Engineer: How does a binder cover a mostly helical surface where greasy side chains lie among polar and charged ones, without burying polar groups unpaired? That is the problem posed by this CHCH domain-containing protein from Ostreococcus.

The target is: MSDEEARASAVPASAMLFAVHKHLQTRCAEKTSAFLKCKKGDQDPEKCLRQGAAMTGCLVEVLRDLKATCGDELNAYAECLDYRSNNFEKCRREQEAFETKCSLGK

The starting binder, a nanobody, is: QVQLVESGGGLVQPGGSLRLSCAASGFTLSDYESYWVRQAPGKGPEWLSHMSKSGGNKKYTDSVKGRFTISRDNAKNTLYLQMNSLKPDDTAVYYCVALREGDILISYWGQGTQVTVSS

Computed backbone of the complex, before any changes:
């Protein structure tokens, strides 16, 4: 899918990030921690580019894997979160379907 | 010249409140999606709150919903996180993040501010 097609029809990045936040916390902890340790010593974004690329690569990899395994469930959950703005309680059915198919223990 | 600088952290007792600030320089914060991310000792980072570019859409994880409020003052180019009813589990370094929609490679992160909730 091209970048333009993704922007025209995709769930907004924020809703997707919140849908998968637990997976990111689990799977990208090491790379995100390395980036944050680098930033603690230097606020210049250009100084931590290697660590930033590693973190960004992990986020993309997690999203790719989840879309391959449970893409329909993920999209339904992210679309629900986008529609329901800040109300996880109204998206519990979608959340349960997604997290059952793509469990956090793997 | 691009910076995000967090402030307002500190030591607070359970049940207390803090307001975190994130001052942006070198870019206009309202052109970006804004987030707060926290990392507790020994844990991975948690993307806990979001504000859209327009400021109209705000999201929170379950762990902070109803207790934390994200806001932005465009005239001051500053993002805020009002944290109420703080619990020991909220102890973490808090980071603000500005992310351009659709391009995760264009992101700015602050240096973080420590929040410690302990009696």
């Amino acid at each position: 899918m091209s970048d333009e097609e993704a922007r025209a029809s995709a769930v907004p990045a924020s809703a997707m990030l919140f849908a998968v936040h637990k997976h990111l916390q689990t799977r990208c902890a090491e790379k995100t921690s390395a980036f944050l340790k680098c930033k603690k010593g230097d606020q210049d974004p250009e100084k931590c580019l290697r660590q930033g690329a590693a973190m960004t690569g992990c986020l993309v990899e997690v999203l790719r894997d989840l879309k391959a395994t449970c893409g329909d469930e993920l999209n339904a959950y992210a679309e629900c979160l986008d529609y329901r703005s800040n109300n996880f309680e109204k998206c519990r059915r979608e959340q349960e379907a997604f997290e059952t198919k793509c469990s956090l223990g793997k | 010249q691009v910076q995000l600088v967090e402030s307002g952290g500190g030591l607070v007792q359970p049940g207390g409140s803090l307001r975190l600030s994130c001052a942006a320089s070198g870019f206009t914060l309202s052109d970006y999606e804004s987030y707060w991310v926290r990392q507790a000792p020994g844990k991975g980072p948690e993307w806990l709150s979001h504000m859209s570019k327009s400021g109209g859409n705000k999201k929170y994880t379950d762990s902070v919903k109803g207790r934390f409020t994200i806001s932005r003052d465009n005239a001051k180019n500053t993002l805020y996180l009002q944290m109420n009813s703080l619990k020991p589990d909220d102890t973490a370094v808090y980071y603000c993040v500005a992310l351009r929609e659709g391009d995760i490679l264009i992101s700015y992160w602050g240096q973080g501010t420590q929040v410690t909730v302990s009696s």

Analyst: Every structure here is predicted, and every binding outcome is inferred from those models, with nothing measured. Numbering runs sequentially along each chain, not by an antibody scheme.

Engineer: In the binder, CDR1's Tyr35 rests on target Ser14, Leu17 and Phe18, CDR2's Lys58 hydrogen-bonds through its backbone to target Asn86, and CDR3's Tyr108 has no steady partner. Do Tyr35His, Lys58Arg and Tyr108Gly together leave binding intact?

Analyst: No, they impair predicted binding. No reliable pose emerges, and the blame cannot be assigned to one change.

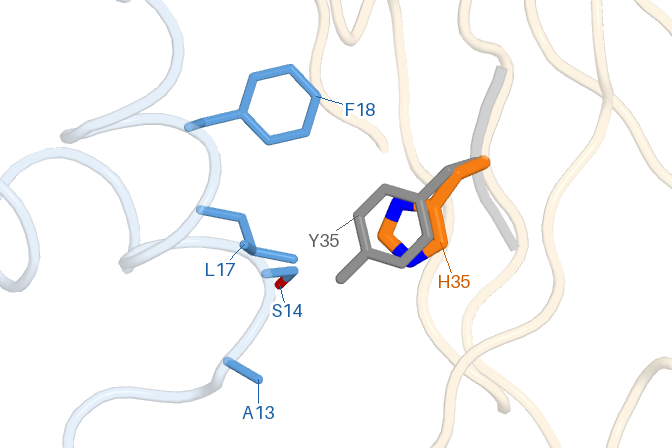
Tyr35His overlaid on the earlier pose, old side chain gray and new orange, with target Ser14, Leu17 and Phe18 in blue. Only one of the repeated predictions is pictured each time, with dashes for its possible hydrogen bonds; the discussion ignores those that don't recur across predictions.

Engineer: CDR2's Lys59 contacts target Ala15, Phe18 and Asn86. Rate Lys59Ile: helps, hurts, or neutral?

Analyst: It helps in the prediction, and becomes the running best. Isoleucine meets target Ser14, Phe18 and Phe88; those aromatic rings probably prefer an uncharged neighbor.

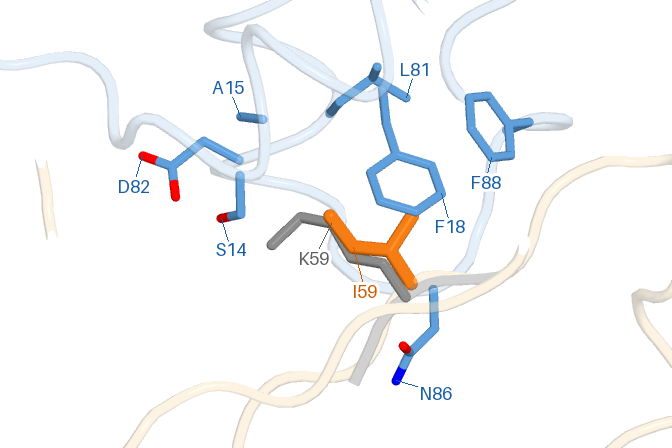
Lys59Ile beside target Ser14, Phe18 and Phe88.

Engineer: Lys58 now only grazes target Ser85 and Asn86. Would Lys58Asn help or hurt?

Analyst: Neither, by the model, so lysine stays. Asparagine brushes target Ser85, apparently trading one marginal contact for another.

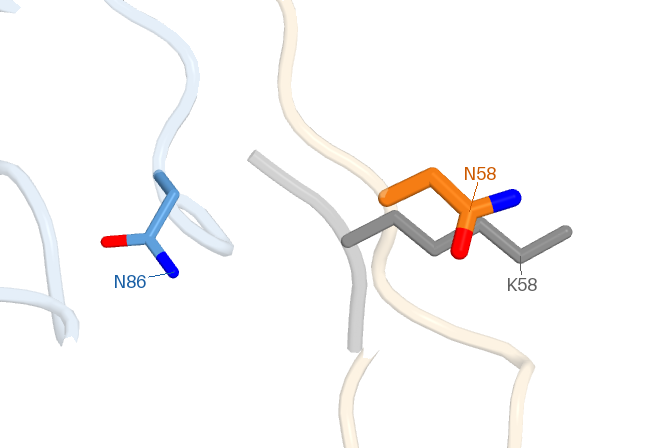
Lys58Asn beside target Asn86.

Engineer: Tyr35 still lies against target Ser14, Leu17 and Phe18. What does Tyr35Ser do to affinity?

Analyst: It reduces predicted affinity and leaves the pose uncertain. Serine is probably too small to cover that largely hydrophobic patch.

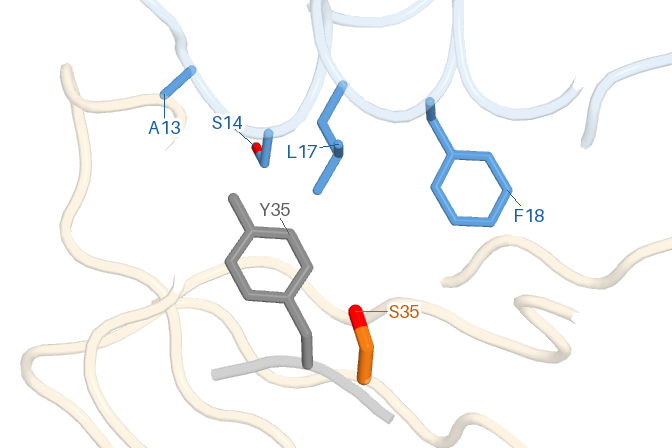
Tyr35Ser beside target Ser14, Leu17 and Phe18.

Engineer: CDR2's Gly56 has no steady contact, Ile59 meets target Ser14, Phe18 and Phe88, and CDR3's Ile104 skims the target around Leu59. Do Gly56Arg, Ile59His and Ile104Ser push affinity up or down?

Analyst: Up, as computed, and all three carry forward. Arg56 grazes target Ser85 and Asn86, while Ser104 has no steady partner. His59 sits against target Phe18 and Leu81 and hydrogen-bonds to the latter's backbone. A ring that both packs and bonds may suit this spot, though its contribution is not isolated.

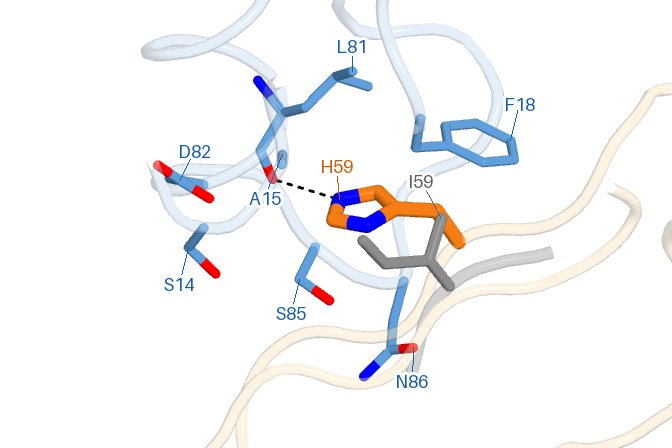
Ile59His beside target Phe18 and Leu81.

Engineer: In CDR3, Gly102 lacks a steady contact, Leu105 presses on target Thr56, Leu59 and Val60, and Ser107 brushes target Met55 and Thr56. Evaluate Gly102Val with Leu105Pro and Ser107Thr: better binder, worse, or equivalent?

Analyst: A far worse predicted binder, with no dependable pose. Losing glycine and adding proline both restrict the backbone, which might distort the loop.

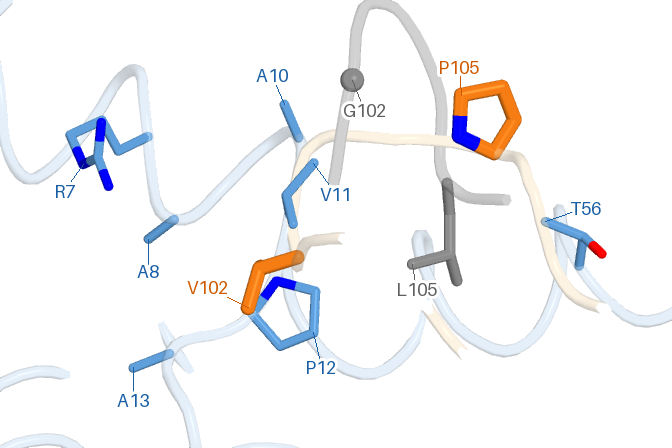
Gly102Val and Leu105Pro overlaid on the earlier pose, near target Pro12, Ala13 and Thr56.

Engineer: Does Leu105Ser alone, replacing the side chain against target Thr56, Leu59 and Val60, leave binding intact?

Analyst: No, modelled binding suffers badly, and the mutant cannot be placed confidently. That hydrophobic patch probably needs a larger, nonpolar partner.

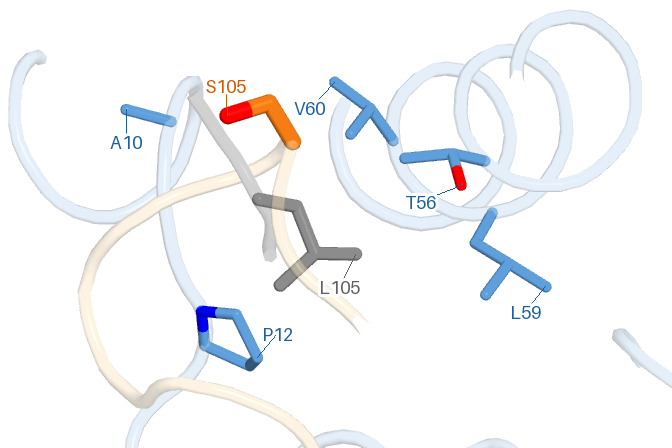
Leu105Ser overlaid on the earlier pose, near target Thr56, Leu59 and Val60.

Engineer: Arg56 grazes target Ser85 and Asn86, CDR3's Arg100 has no steady partner, and Leu105 covers that same patch. How do Arg56Gln, Arg100Thr and Leu105Ile rate together?

Analyst: They hurt greatly in the prediction. Gln56 and Thr100 make no lasting contact, while Ile105 keeps target Thr56 and Val60 but loses Leu59. Leucine's shape may matter, although removing two positive charges could also contribute.

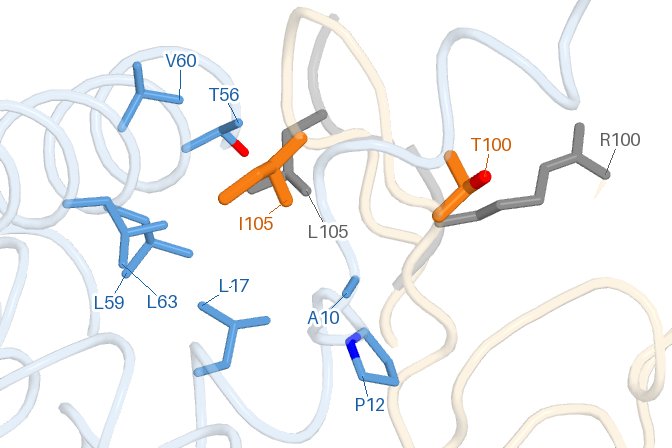
Leu105Ile and Arg100Thr with target Leu17, Thr56, Leu59 and Val60.

Engineer: Gly102 has no steady hold on the target. Would Gly102Ile help or hurt?

Analyst: It is expected to hurt. Isoleucine reaches target Leu17 and Leu63, but binder Leu99 loses target Leu17 and binder Leu105 loses target Leu59. The added bulk seems to displace existing packing.

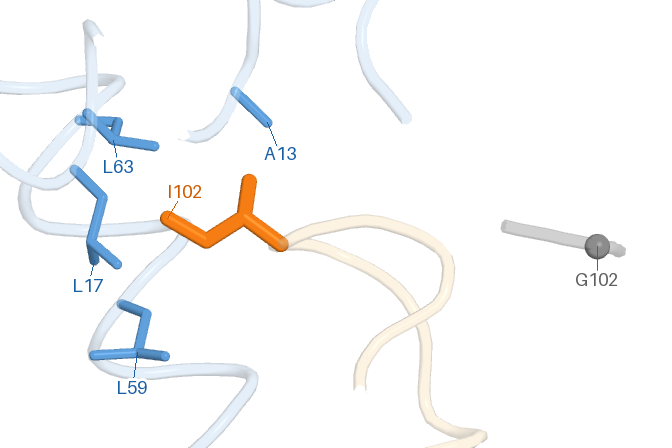
Gly102Ile near target Leu17, Leu59 and Leu63, with the old binder overlaid on the new pose.

Engineer: CDR2's His50 touches target Phe18 and hydrogen-bonds to the backbone of target Ser14. What does His50Asn do to affinity?

Analyst: It raises predicted affinity greatly, making this the running best. Asparagine keeps the bond and packs against target Ser14, while binder Glu33 gains its own bond to that backbone and contact with target Ala13. The smaller amide may let this region seat more closely.

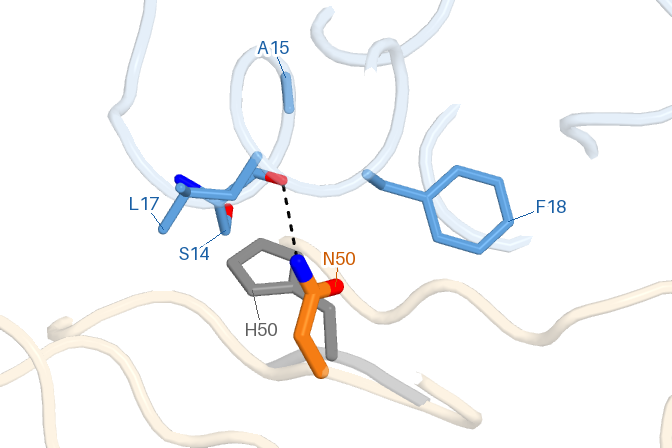
His50Asn beside target Ser14 and Phe18.

Engineer: CDR2's Ser52 just reaches target Ser14. Does Ser52Thr push affinity up or down?

Analyst: Sharply down, in the model. Threonine makes the same light contact, and the binder's framework Trp47 loses its packing against target Gln25. The contacts do not explain so large a drop.

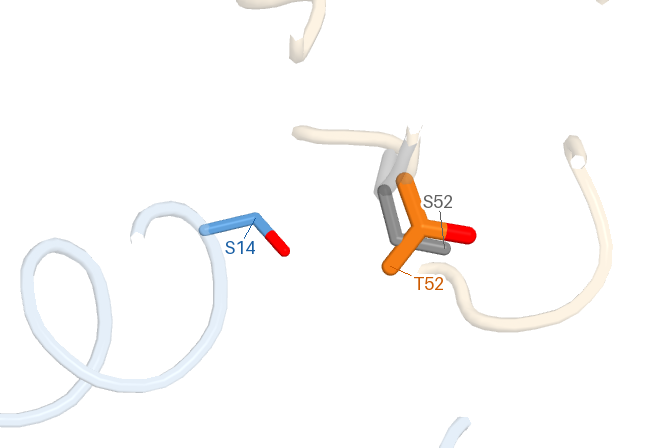
Ser52Thr beside target Ser14.

Engineer: Ser52 skims target Ser14, His59 engages target Ala15, Phe18 and Leu81, and Ser104 has no steady partner. Do Ser52Arg, His59Val and Ser104Asp make a better, worse or equivalent binder?

Analyst: A far worse one, as computed. Arg52 forms a salt bridge with target Asp82, Val59 meets target Phe18, Asn86 and Phe88, and Asp104 stays unengaged. However, the pose shifts, the bond to target Leu81 disappears, and binder Glu33 loses its contacts, which plausibly outweighs the new bridge.

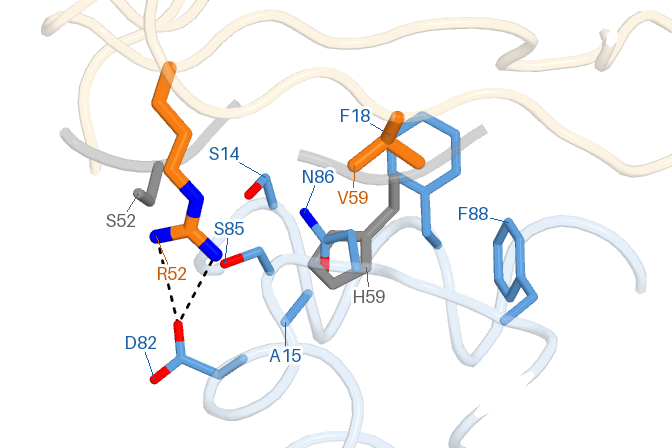
His59Val and Ser52Arg with target Ser14, Phe18, Asp82 and Phe88.

Engineer: CDR3's Glu101 makes no lasting target contact. Does Glu101Asp leave binding intact?

Analyst: Yes, predicted binding is essentially untouched, and glutamate stays. Aspartate only brushes target Ala13; keeping the charge at a peripheral position probably alters little.

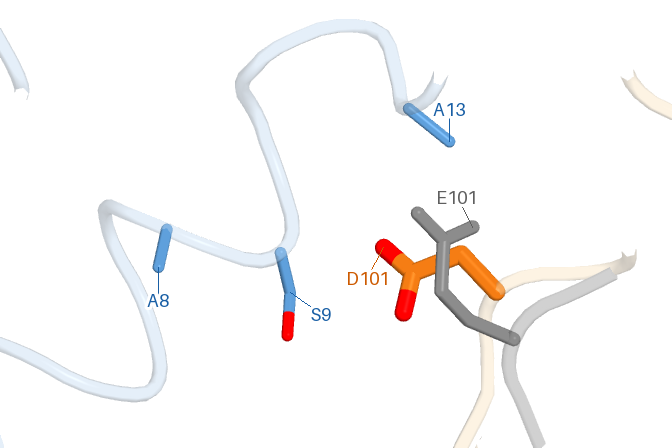
Glu101Asp near target Ala8, Ser9 and Ala13.

Engineer: Asn50 lies against target Ser14 and bonds to its backbone. Rate Asn50Ser: helps, hurts, or neutral?

Analyst: It hurts in the model. Serine merely grazes target Ser14 and Phe18, apparently too short to keep the hydrogen bond.

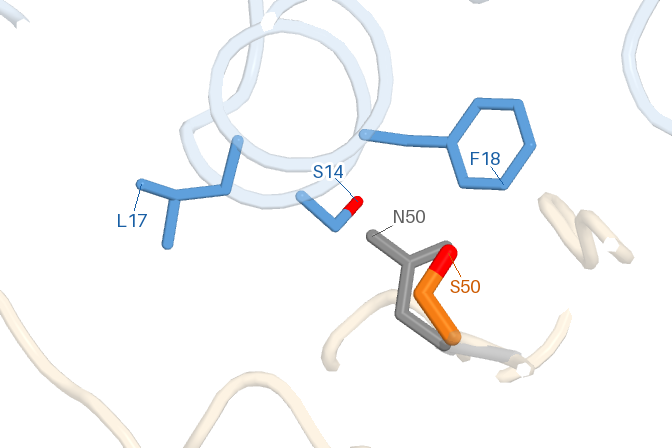
Asn50Ser beside target Ser14 and Phe18.

Engineer: CDR2's Asn57 hydrogen-bonds to target Asp82, His59 engages target Ala15, Phe18 and Leu81, and Leu105 covers target Leu59 and Val60. Would Asn57Ser, His59Met and Leu105Asn help or hurt?

Analyst: They are predicted to hurt badly. Ser57 skims target Ser14 and Ser85, Met59 keeps the packing without the hydrogen bond, and Asn105 retains only target Val60. Harm from a polar residue at 105 would fit Leu105Ser, but two hydrogen bonds vanish as well.

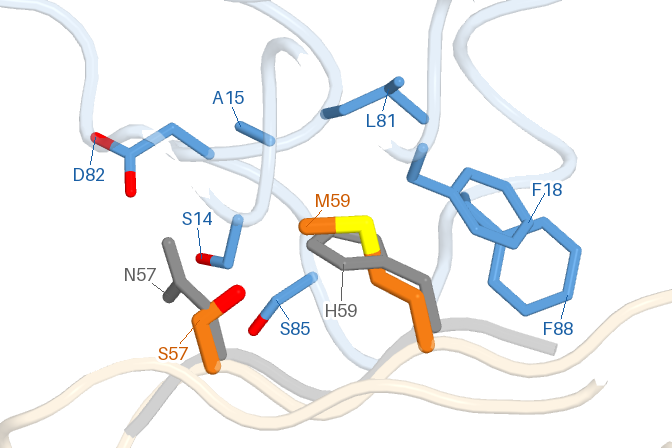
His59Met and Asn57Ser with target Phe18, Leu81 and Asp82.

Engineer: CDR1's Glu33 touches target Ala13 and Ser14, bonding to the latter's backbone. What does Glu33Lys do to affinity?

Analyst: It greatly reduces computed affinity, leaving no trustworthy pose. Backbone amides near a helix's start often welcome a negative hydrogen-bond acceptor, so lysine is probably mismatched here.

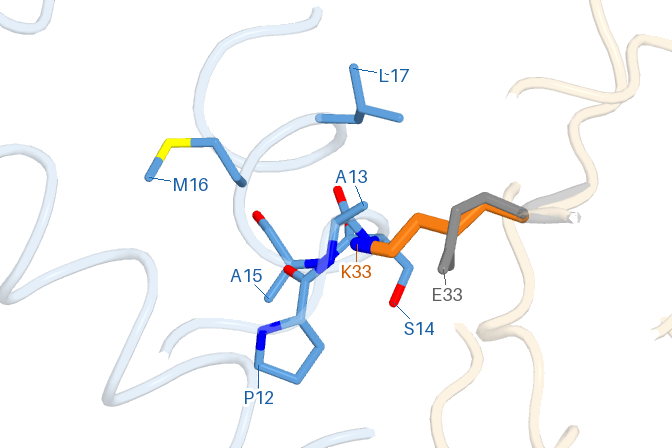
Glu33Lys overlaid on the earlier pose, near target Ala13 and Ser14.

Engineer: Asn50 bonds to target Ser14, Asn57 to target Asp82, and Lys58's backbone to target Asn86. Do Asn50His, Asn57Thr and Lys58Ile push affinity up or down?

Analyst: Far down, in the prediction. His50 rests on target Ser14 and Phe18 without a hydrogen bond, Thr57 and Ile58 make only glancing contacts, and binder Glu33 loses its bond. Undoing the favorable His50Asn probably explains part of it.

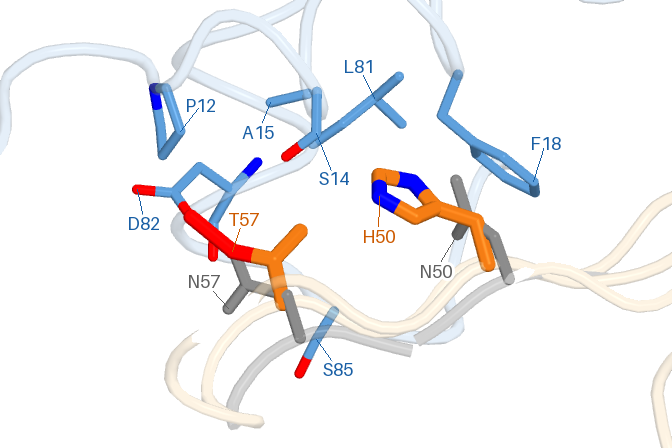
Asn57Thr and Asn50His with target Ser14, Phe18, Asp82 and Ser85.

Engineer: Which design is best overall?

Analyst: The one carrying His50Asn, Gly56Arg, Lys59His and Ile104Ser relative to the start. It is predicted to bind far better, with a confidently modelled interface.

Its sequence is: QVQLVESGGGLVQPGGSLRLSCAASGFTLSDYESYWVRQAPGKGPEWLSNMSKSGRNKHYTDSVKGRFTISRDNAKNTLYLQMNSLKPDDTAVYYCVALREGDSLISYWGQGTQVTVSS

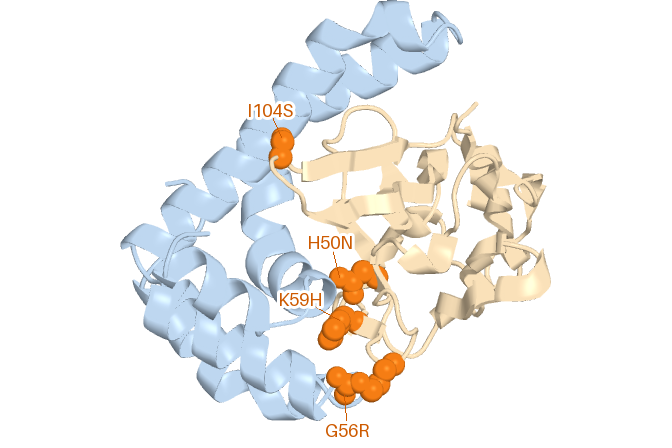
The final complex, target pale blue and binder pale orange, with side chains that differ from the start as orange spheres.

Engineer: What does this target want from a binder?

Analyst: The predictions favor hydrogen-bonding partners for the target's Ser14 backbone, supplied by acidic Glu33 and compact Asn50, with small Ser52 nearby. They favor hydrophobic cover from Tyr35 and Leu99 over target Leu17, and from Leu105 over target Leu59 and Val60. Near target Phe18 and Leu81, the best design uses His59 to both pack and bond.

Other modelled contacts are not tested singly: Arg56 and Asn57 pair with target Asp82, framework Trp47 and Trp109 cover the target's helices, and Asp62 and Lys65 form salt bridges with target Arg92 and Glu89, respectively.

The predictions disfavor reversing the charge at binder position 33, shrinking 35, 50 or 105 to serine, and adding bulk at 52 or 102. A new contact seems a poor trade when it displaces established ones.